Recognition of prefoldin subunit 6 by a minibinder

The surface covered by the binder ran across two helices of the target and the short strands and loops that lay between them in sequence. The target was prefoldin subunit 6 from Hypocreomycetidae, possibly a single domain of it, and the binder had 64 residues. All structures and outcomes were computed, with nothing measured in the laboratory.

Target sequence: MSDPQAQLQSAVASRQKLEGQKQENLGVQQEFDRLQDGETIYKLTGPVLLKQDKVEAESTVKGRLDFISSEISRFETQIKETQDKLEKKKTEIIQIQSGAQAAAGGKGKDGQ

Starting binder: SEAEREVRAALRRAKRRLRRAEEWERESGEPLAEVDALAAIILALRSGVPEEEIQRMAREIMSQ

Folding the sequences together gives this model.
Amino acid sequence: MSDPQAQLQSAVASRQKLEGQKQENLGVQQEFDRLQDGETIYKLTGPVLLKQDKVEAESTVKGRLDFISSEISRFETQIKETQDKLEKKKTEIIQIQSGAQAAAGGKGKDGQ
Amino acid sequence: SEAEREVRAALRRAKRRLRRAEEWERESGEPLAEVDALAAIILALRSGVPEEEIQRMAREIMSQ
């Protein structure tokens, strides 16, 4: 990927998708917190509901949330780095345009 | 029945969570192996719906 603008848009989109996944898993965690005695957690595996141990299910969701949060942080870093690259290129282009305008106006060929 | 509607709503919600998790895994290339999309459905036993019926509803919904 050589286009920083496209890289930025891709990273932002990926972060937004991960935010959605985070909210889904937080919702599951909140449902676990509301369990009453006698209520069973099921995991939907294909067409079958499998009973899940509450402690293991909570650990799985927590691990998933930890991973998602780590990935979000990684994309936030990538976004910042890509934004910095775009700002530097913008500044560089402005300097090149200013120099070219100055050179054209100065007629440097006569003064070689 | 009301209880059956509640169970079906929970199953549809779990299916949506599962699909989103599978899509994310496919797009990211990361096997969130721990992401077999635990759409933990709290099928409240207070619903009174027998477990066999709940399993039947799951098969119906997942076959859609």

Every substitution was made in the binder. Each mutant was built from and compared with the reference, the best design up to that point.

1. The mutant R20K, A58I, M62L was predicted to destabilize the complex. In the reference, binder R20 formed a salt bridge with target E24, while in the binder's third helix A58 lay against target L49 and M62 against target L44, G46 and P47. No reliable pose emerged. Charge and hydrophobicity were conserved, so side-chain shape may have mattered, as branched residues fit tight spaces less readily than alanine or flexible methionine.

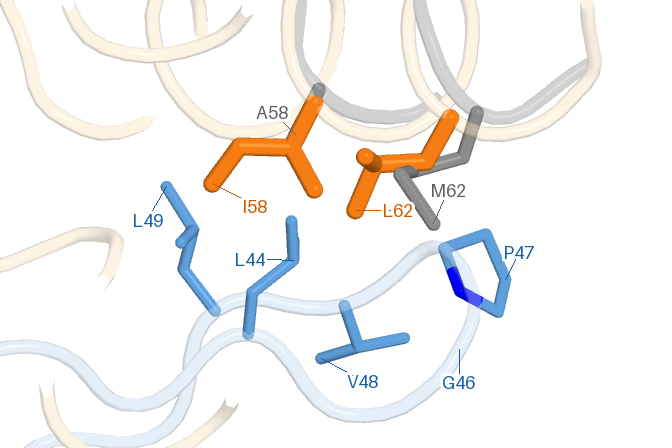
M62L and A58I near target L44, P47 and L49, with old side chains in gray, new ones in orange and target residues in blue. Only one of the repeated predictions is pictured each time, with dashes for its possible hydrogen bonds; some don't hold up in repeat predictions, and the text doesn't count them.

2. L38H with R59N left the ranking essentially unchanged. In the binder's second helix, L38 had only grazed target R64, whereas histidine hydrogen-bonded to it and packed against both it and target K43. Binder position 59 stayed at the fringe of target P47. The added contacts brought no evident net benefit.

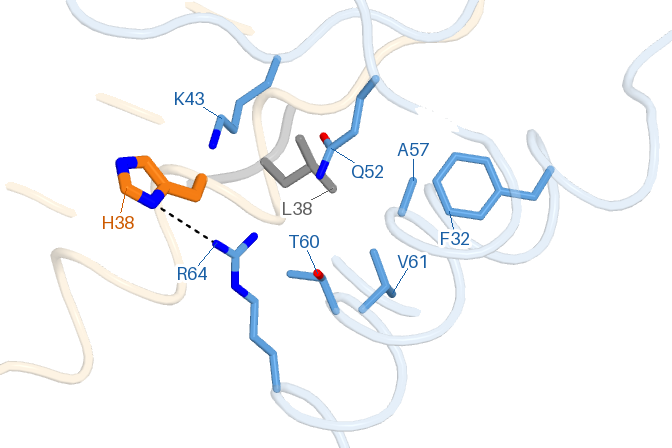
L38H with target K43, T60 and R64.

3. A mutant carrying R17M and L32W ranked about level with the reference. Binder residue 17, in the first helix, moved its packing from target V28 to E24. Tryptophan gave binder loop position 32, previously without a steady partner, a contact with target F67. Binder W24 gained target S14 and F75, but binder L43 lost target Y42, so gains and losses may have cancelled.

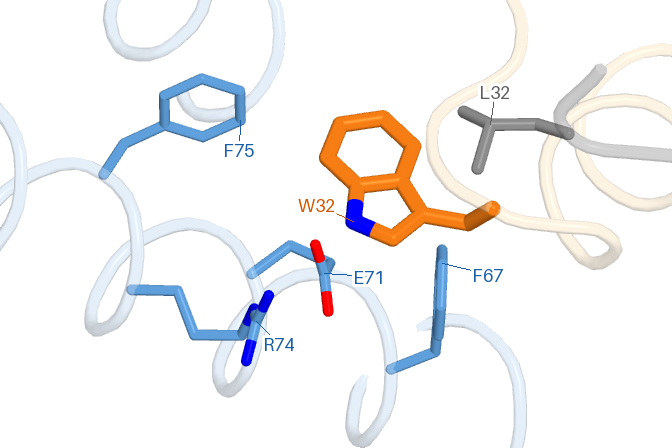
L32W with target F67, E71, R74 and F75.

4. E51L and I54H together were expected to make neither a stronger nor a weaker binder. Leucine traded the salt bridge between binder E51 and target K51 for packing on target Y42, and histidine, like isoleucine, scarcely reached target L49. Binder L11 and L43 lost their packing on target L49 and Y42, respectively. The salt bridge appeared replaceable in this setting.

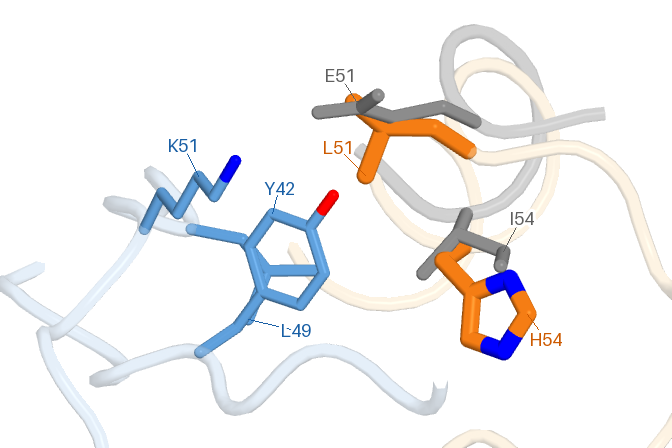
E51L and I54H with target Y42, L49 and K51.

5. With L11K, A40V and R59Q, the design was predicted to bind far worse. Binder L11 had packed from the first helix onto target L49, whereas A40 had no steady partner and R59 only brushed target P47. The mutant could not be placed with confidence. A charge at a hydrophobic contact was a plausible cause, though the other substitutions could have contributed.

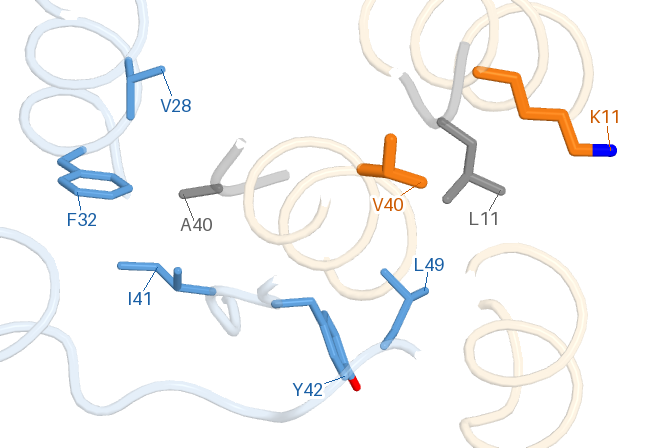
A40V and L11K with target F32, Y42 and L49.

6. The combination A14V, E34P, A58F ranked lower. Binder A14 had lain at the edge of target L44, A58 had rested on target L49, and E34 had made no lasting contact. The mutant's pose was uncertain. As in mutant 1, a larger residue at 58 may have crowded the target strand, although proline could also have disturbed the binder's second helix.

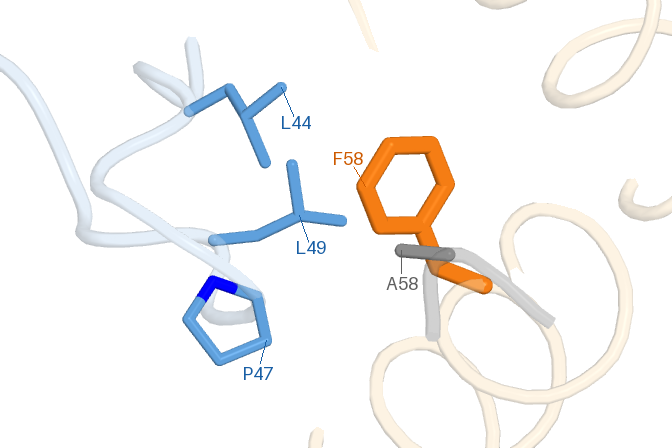
A58F with target L44, P47 and L49.

7. V35G with I54M was predicted to stabilize the complex, and this mutant became the reference. Binder I54 had hardly met target L49, but the longer, unbranched methionine packed on target Y42, as binder I41 now did too. Neither valine nor glycine at 35 held a steady contact. Methionine's fit against the aromatic ring offered the simpler explanation, although an indirect effect of glycine remained possible.

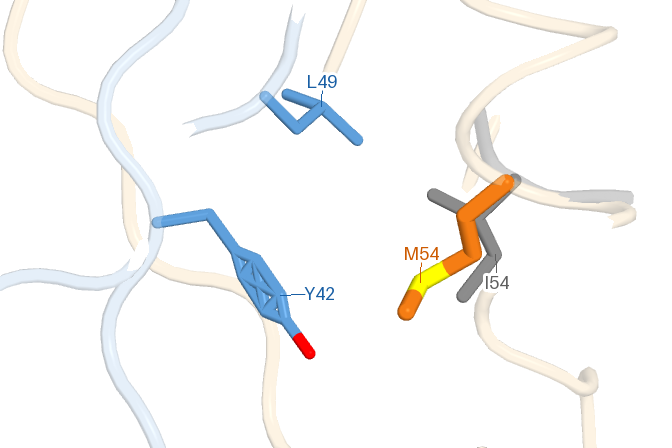
I54M with target Y42 and L49.

8. The mutant R17H, M54F, Q55K ranked far lower. In the reference, binder R17 paired with target E24 and E31 and packed on V28, binder M54 covered target Y42, and binder Q55 packed on target L49 and hydrogen-bonded to its backbone. No dependable pose was found. Because R17 had been replaced without net cost in mutant 3, on an earlier reference, the loss of its charge was not a sufficient explanation.

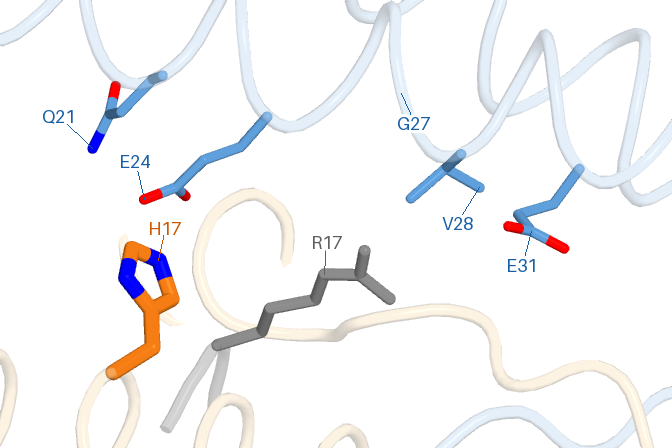
R17H with target E24, V28 and E31.

9. I41S and L45V made no appreciable difference to the ranking. Binder I41 had packed on target Y42 and K43, and binder L45 on target T40. In a shifted pose, S41 formed a backbone hydrogen bond with target L44, binder L43 with target Y42, and V45 with target T40, as in a β-sheet. V45 also packed on target Y42. Losses elsewhere, including the salt bridge from binder R17 to target E24, may have offset this strand pairing.

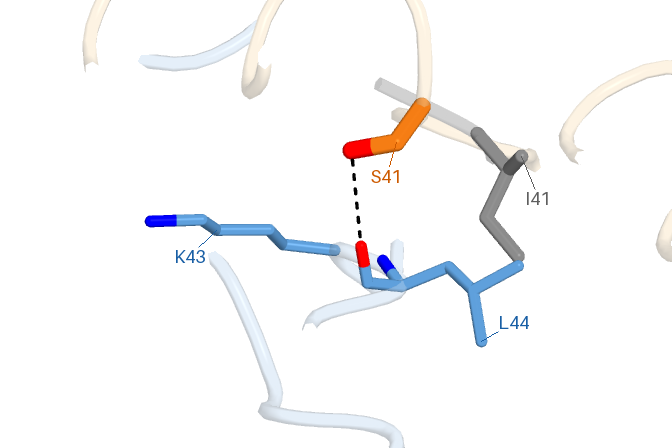
I41S with target K43 and L44.

10. R13H, K15L, R20L and E51A gave what was expected to be a much weaker binder. Binder R13 and R20 had formed salt bridges with target E31 and E24, while binder K15 and E51 were peripheral. The mutant had no credible pose. Removing positive charge from the first helix probably left it less suited to the acidic target helix opposite.

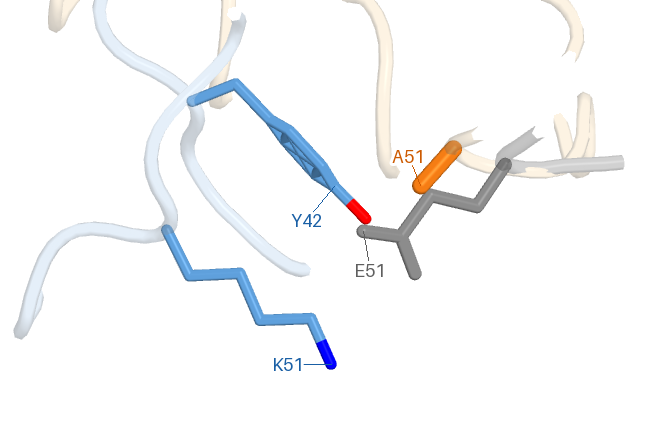
E51A with target Y42 and K51.

11. The substitutions K15D, E27Q and L32Y ranked worse than the reference. Neutral glutamine gave up the salt bridge from binder E27 to target K17, and binder position 15 remained marginal to target L44. Tyrosine reached target F67, as tryptophan had in mutant 3, but binder W24, I41 and I42 lost packing on target L18, Y42 and L35, respectively. The aromatic contact apparently did not repay these losses.

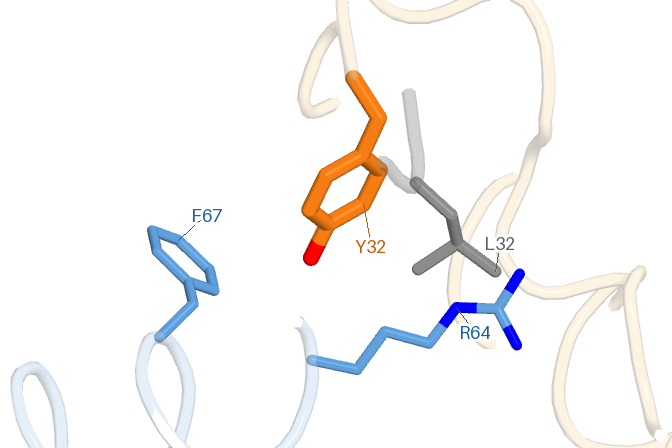
L32Y with target R64 and F67.

12. L11E with R20L was predicted to destabilize the complex severely. One substitution put a carboxylate where binder L11 had met target L49, and the other removed the charge that paired with target E24. No pose was trustworthy. Each echoed an earlier setback (mutants 5 and 10), consistent with a hydrophobic role for position 11 and an ionic one for 20, though neither was tested alone.

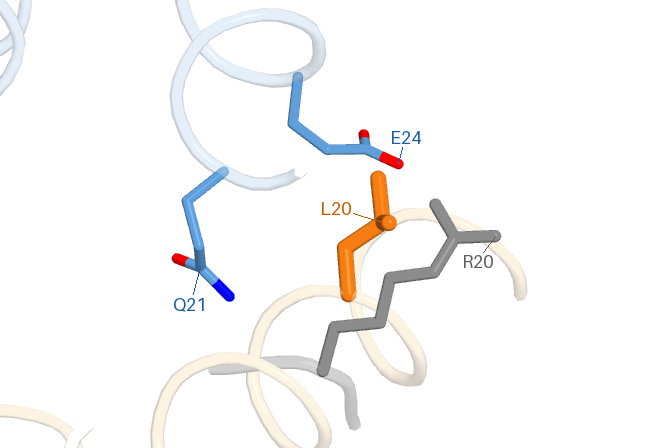
R20L with target Q21 and E24.

13. A mutant combining L32M, I42W, E51R and M54Y ranked far worse. In the binder's strand, I42 had packed on target E31, F32 and L35, of which tryptophan kept only F32. Tyrosine at 54 turned from target Y42 to L49, R51 took up Y42, and M32 merely skimmed target Q21. Binder L11 lost target L49, and binder R46 came close to the like-charged target R34. The bulky aromatic residues may have upset the fit.

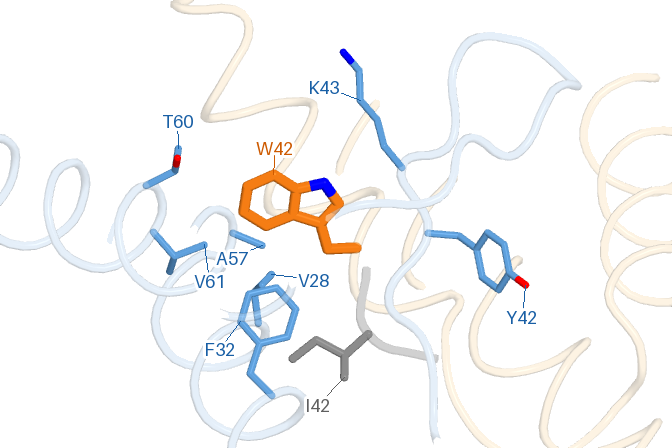
I42W with target V28, F32, A57 and V61.

14. Predicted binding was far worse with R13K, K15F, W24K and I41M. Binder R13 had paired with target E31, W24 had covered target L18 and Q21, I41 had lain on target Y42 and K43, and K15 had been marginal. Losing the broad tryptophan ring may have mattered, but without a reliable pose the cause stayed unresolved.

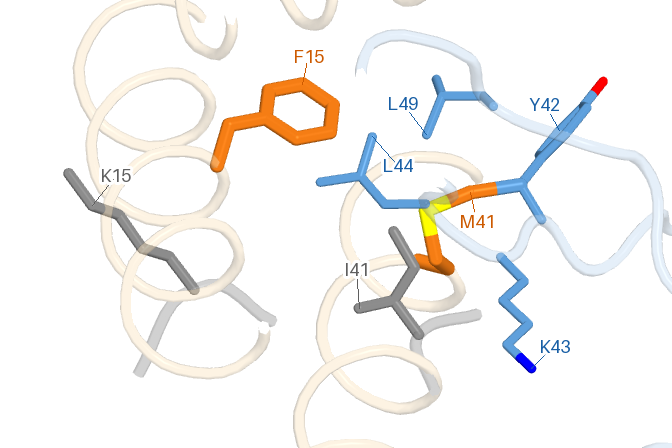
I41M and K15F with target Y42, K43, L44 and L49.

15. The mutant A33H, I41S, I42M, L45V ranked higher and became the reference. The pose shifted, and binder S41 and V45 again hydrogen-bonded through the backbone to target L44 and T40. Methionine at 42 kept target F32 and exchanged E31 and L35 for A57. Histidine brought the previously unengaged loop position 33 against target R64, and binder E30 gained a salt bridge with target K17. Since I41S and L45V alone had been neutral on the same reference, the gain required A33H, I42M or both, perhaps by improving packing beside the paired strand.

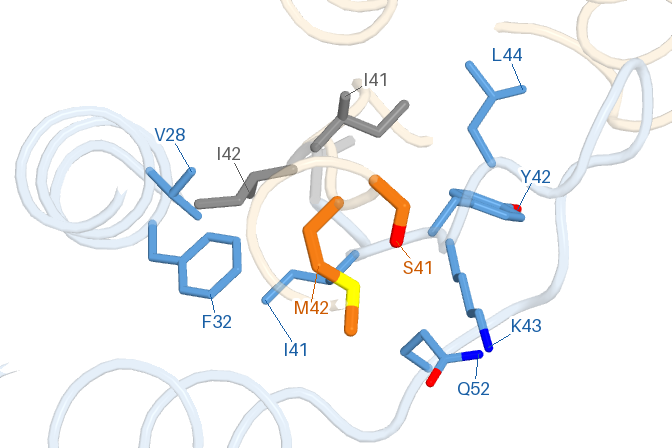
I42M and I41S with target F32, Y42, K43 and L44.

16. R13Y, W24E, M42Y and Q55W were predicted to destabilize the complex greatly. Tyrosine at 42 spread beyond methionine's partners, target F32 and A57, to others including V28, T60 and V61. However, Y13 abandoned target E31, and the salt bridges of binder R17 and E30 disappeared. W55 kept the hydrogen bond to the backbone of target L49 but lost the packing, while E24 still lay against target K17. Wider contact at one site apparently could not make up for the losses around it.

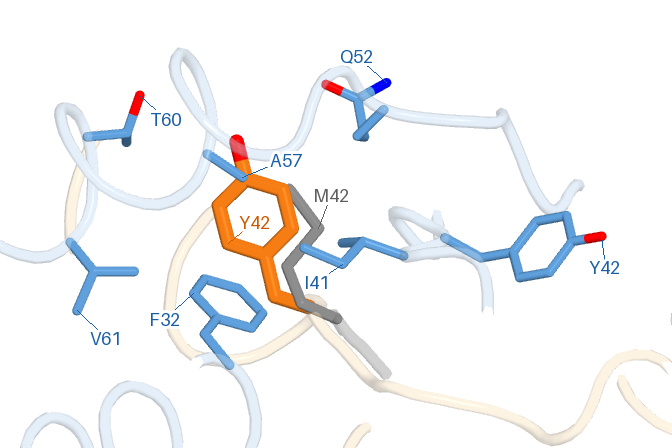
M42Y with target F32, I41, A57, T60 and V61.

17. G35V, A37L and R46P yielded an expected stronger binder, which became the reference. Glycine at 35 had only brushed target N25 and R64, whereas the restored valine packed on R64. Binder L37 made no steady contact, like the alanine before it, and P46 stayed at the margin of target E39, now also near G38. Binder E6 approached the like-charged target E39. The valine contact may have helped, as might stiffening of the binder loop by proline, but their effects were not separated.

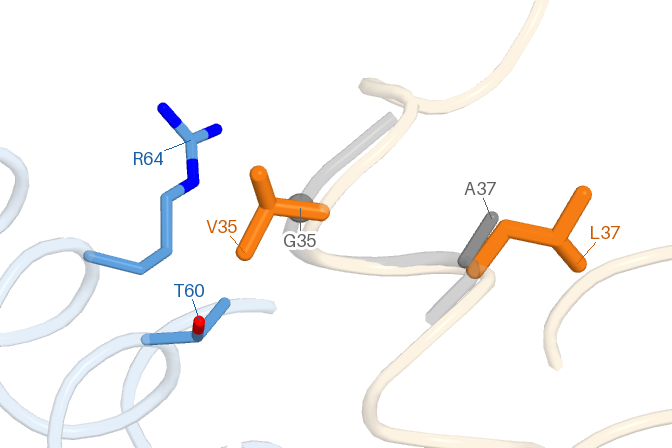
G35V and A37L with target T60 and R64.

Mutant 17 was the best design overall, ranking far higher than the start, with a confidently predicted interface. It carried A33H, A37L, I41S, I42M, L45V, R46P and I54M, position 35 having returned to valine.

Final binder: SEAEREVRAALRRAKRRLRRAEEWERESGEPLHEVDLLAASMLAVPSGVPEEEMQRMAREIMSQ

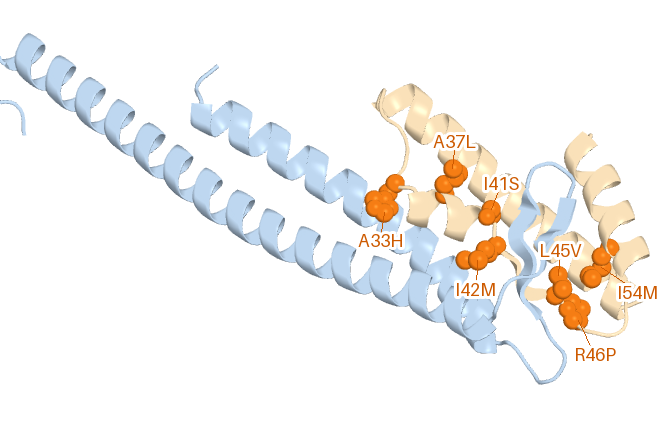
The final complex, with the target in pale blue, the binder in pale orange and side chains that differ from the start as orange spheres.

The predictions favored a binder that paired its backbone at 41, 43 and 45 with target L44, Y42 and T40 and surrounded this pairing with closely fitting side chains. These included flexible methionines at 42, against target F32 and A57, and at 54, against target Y42. The patch formed by target L44, P47 and L49 was met by leucine at 11, a small alanine at 58, methionine at 62 and a hydrogen-bonding glutamine at 55. Along the target helices, the favored design placed arginines at 13, 17 and 20 opposite E31 and E24, glutamate at 30 and tryptophan at 24 beside K17, and histidine at 33, valine at 35 and aspartate at 36 around R64.

The predictions disfavored mutants with a charge at binder position 11 or 24, replacements for R13, R20 or Q55, larger residues at 58, or phenylalanine, tyrosine or tryptophan where these were tried at 42 and 54. Because substitutions always came in groups, these preferences remained inferences, and added contacts were no guarantee of a higher rank.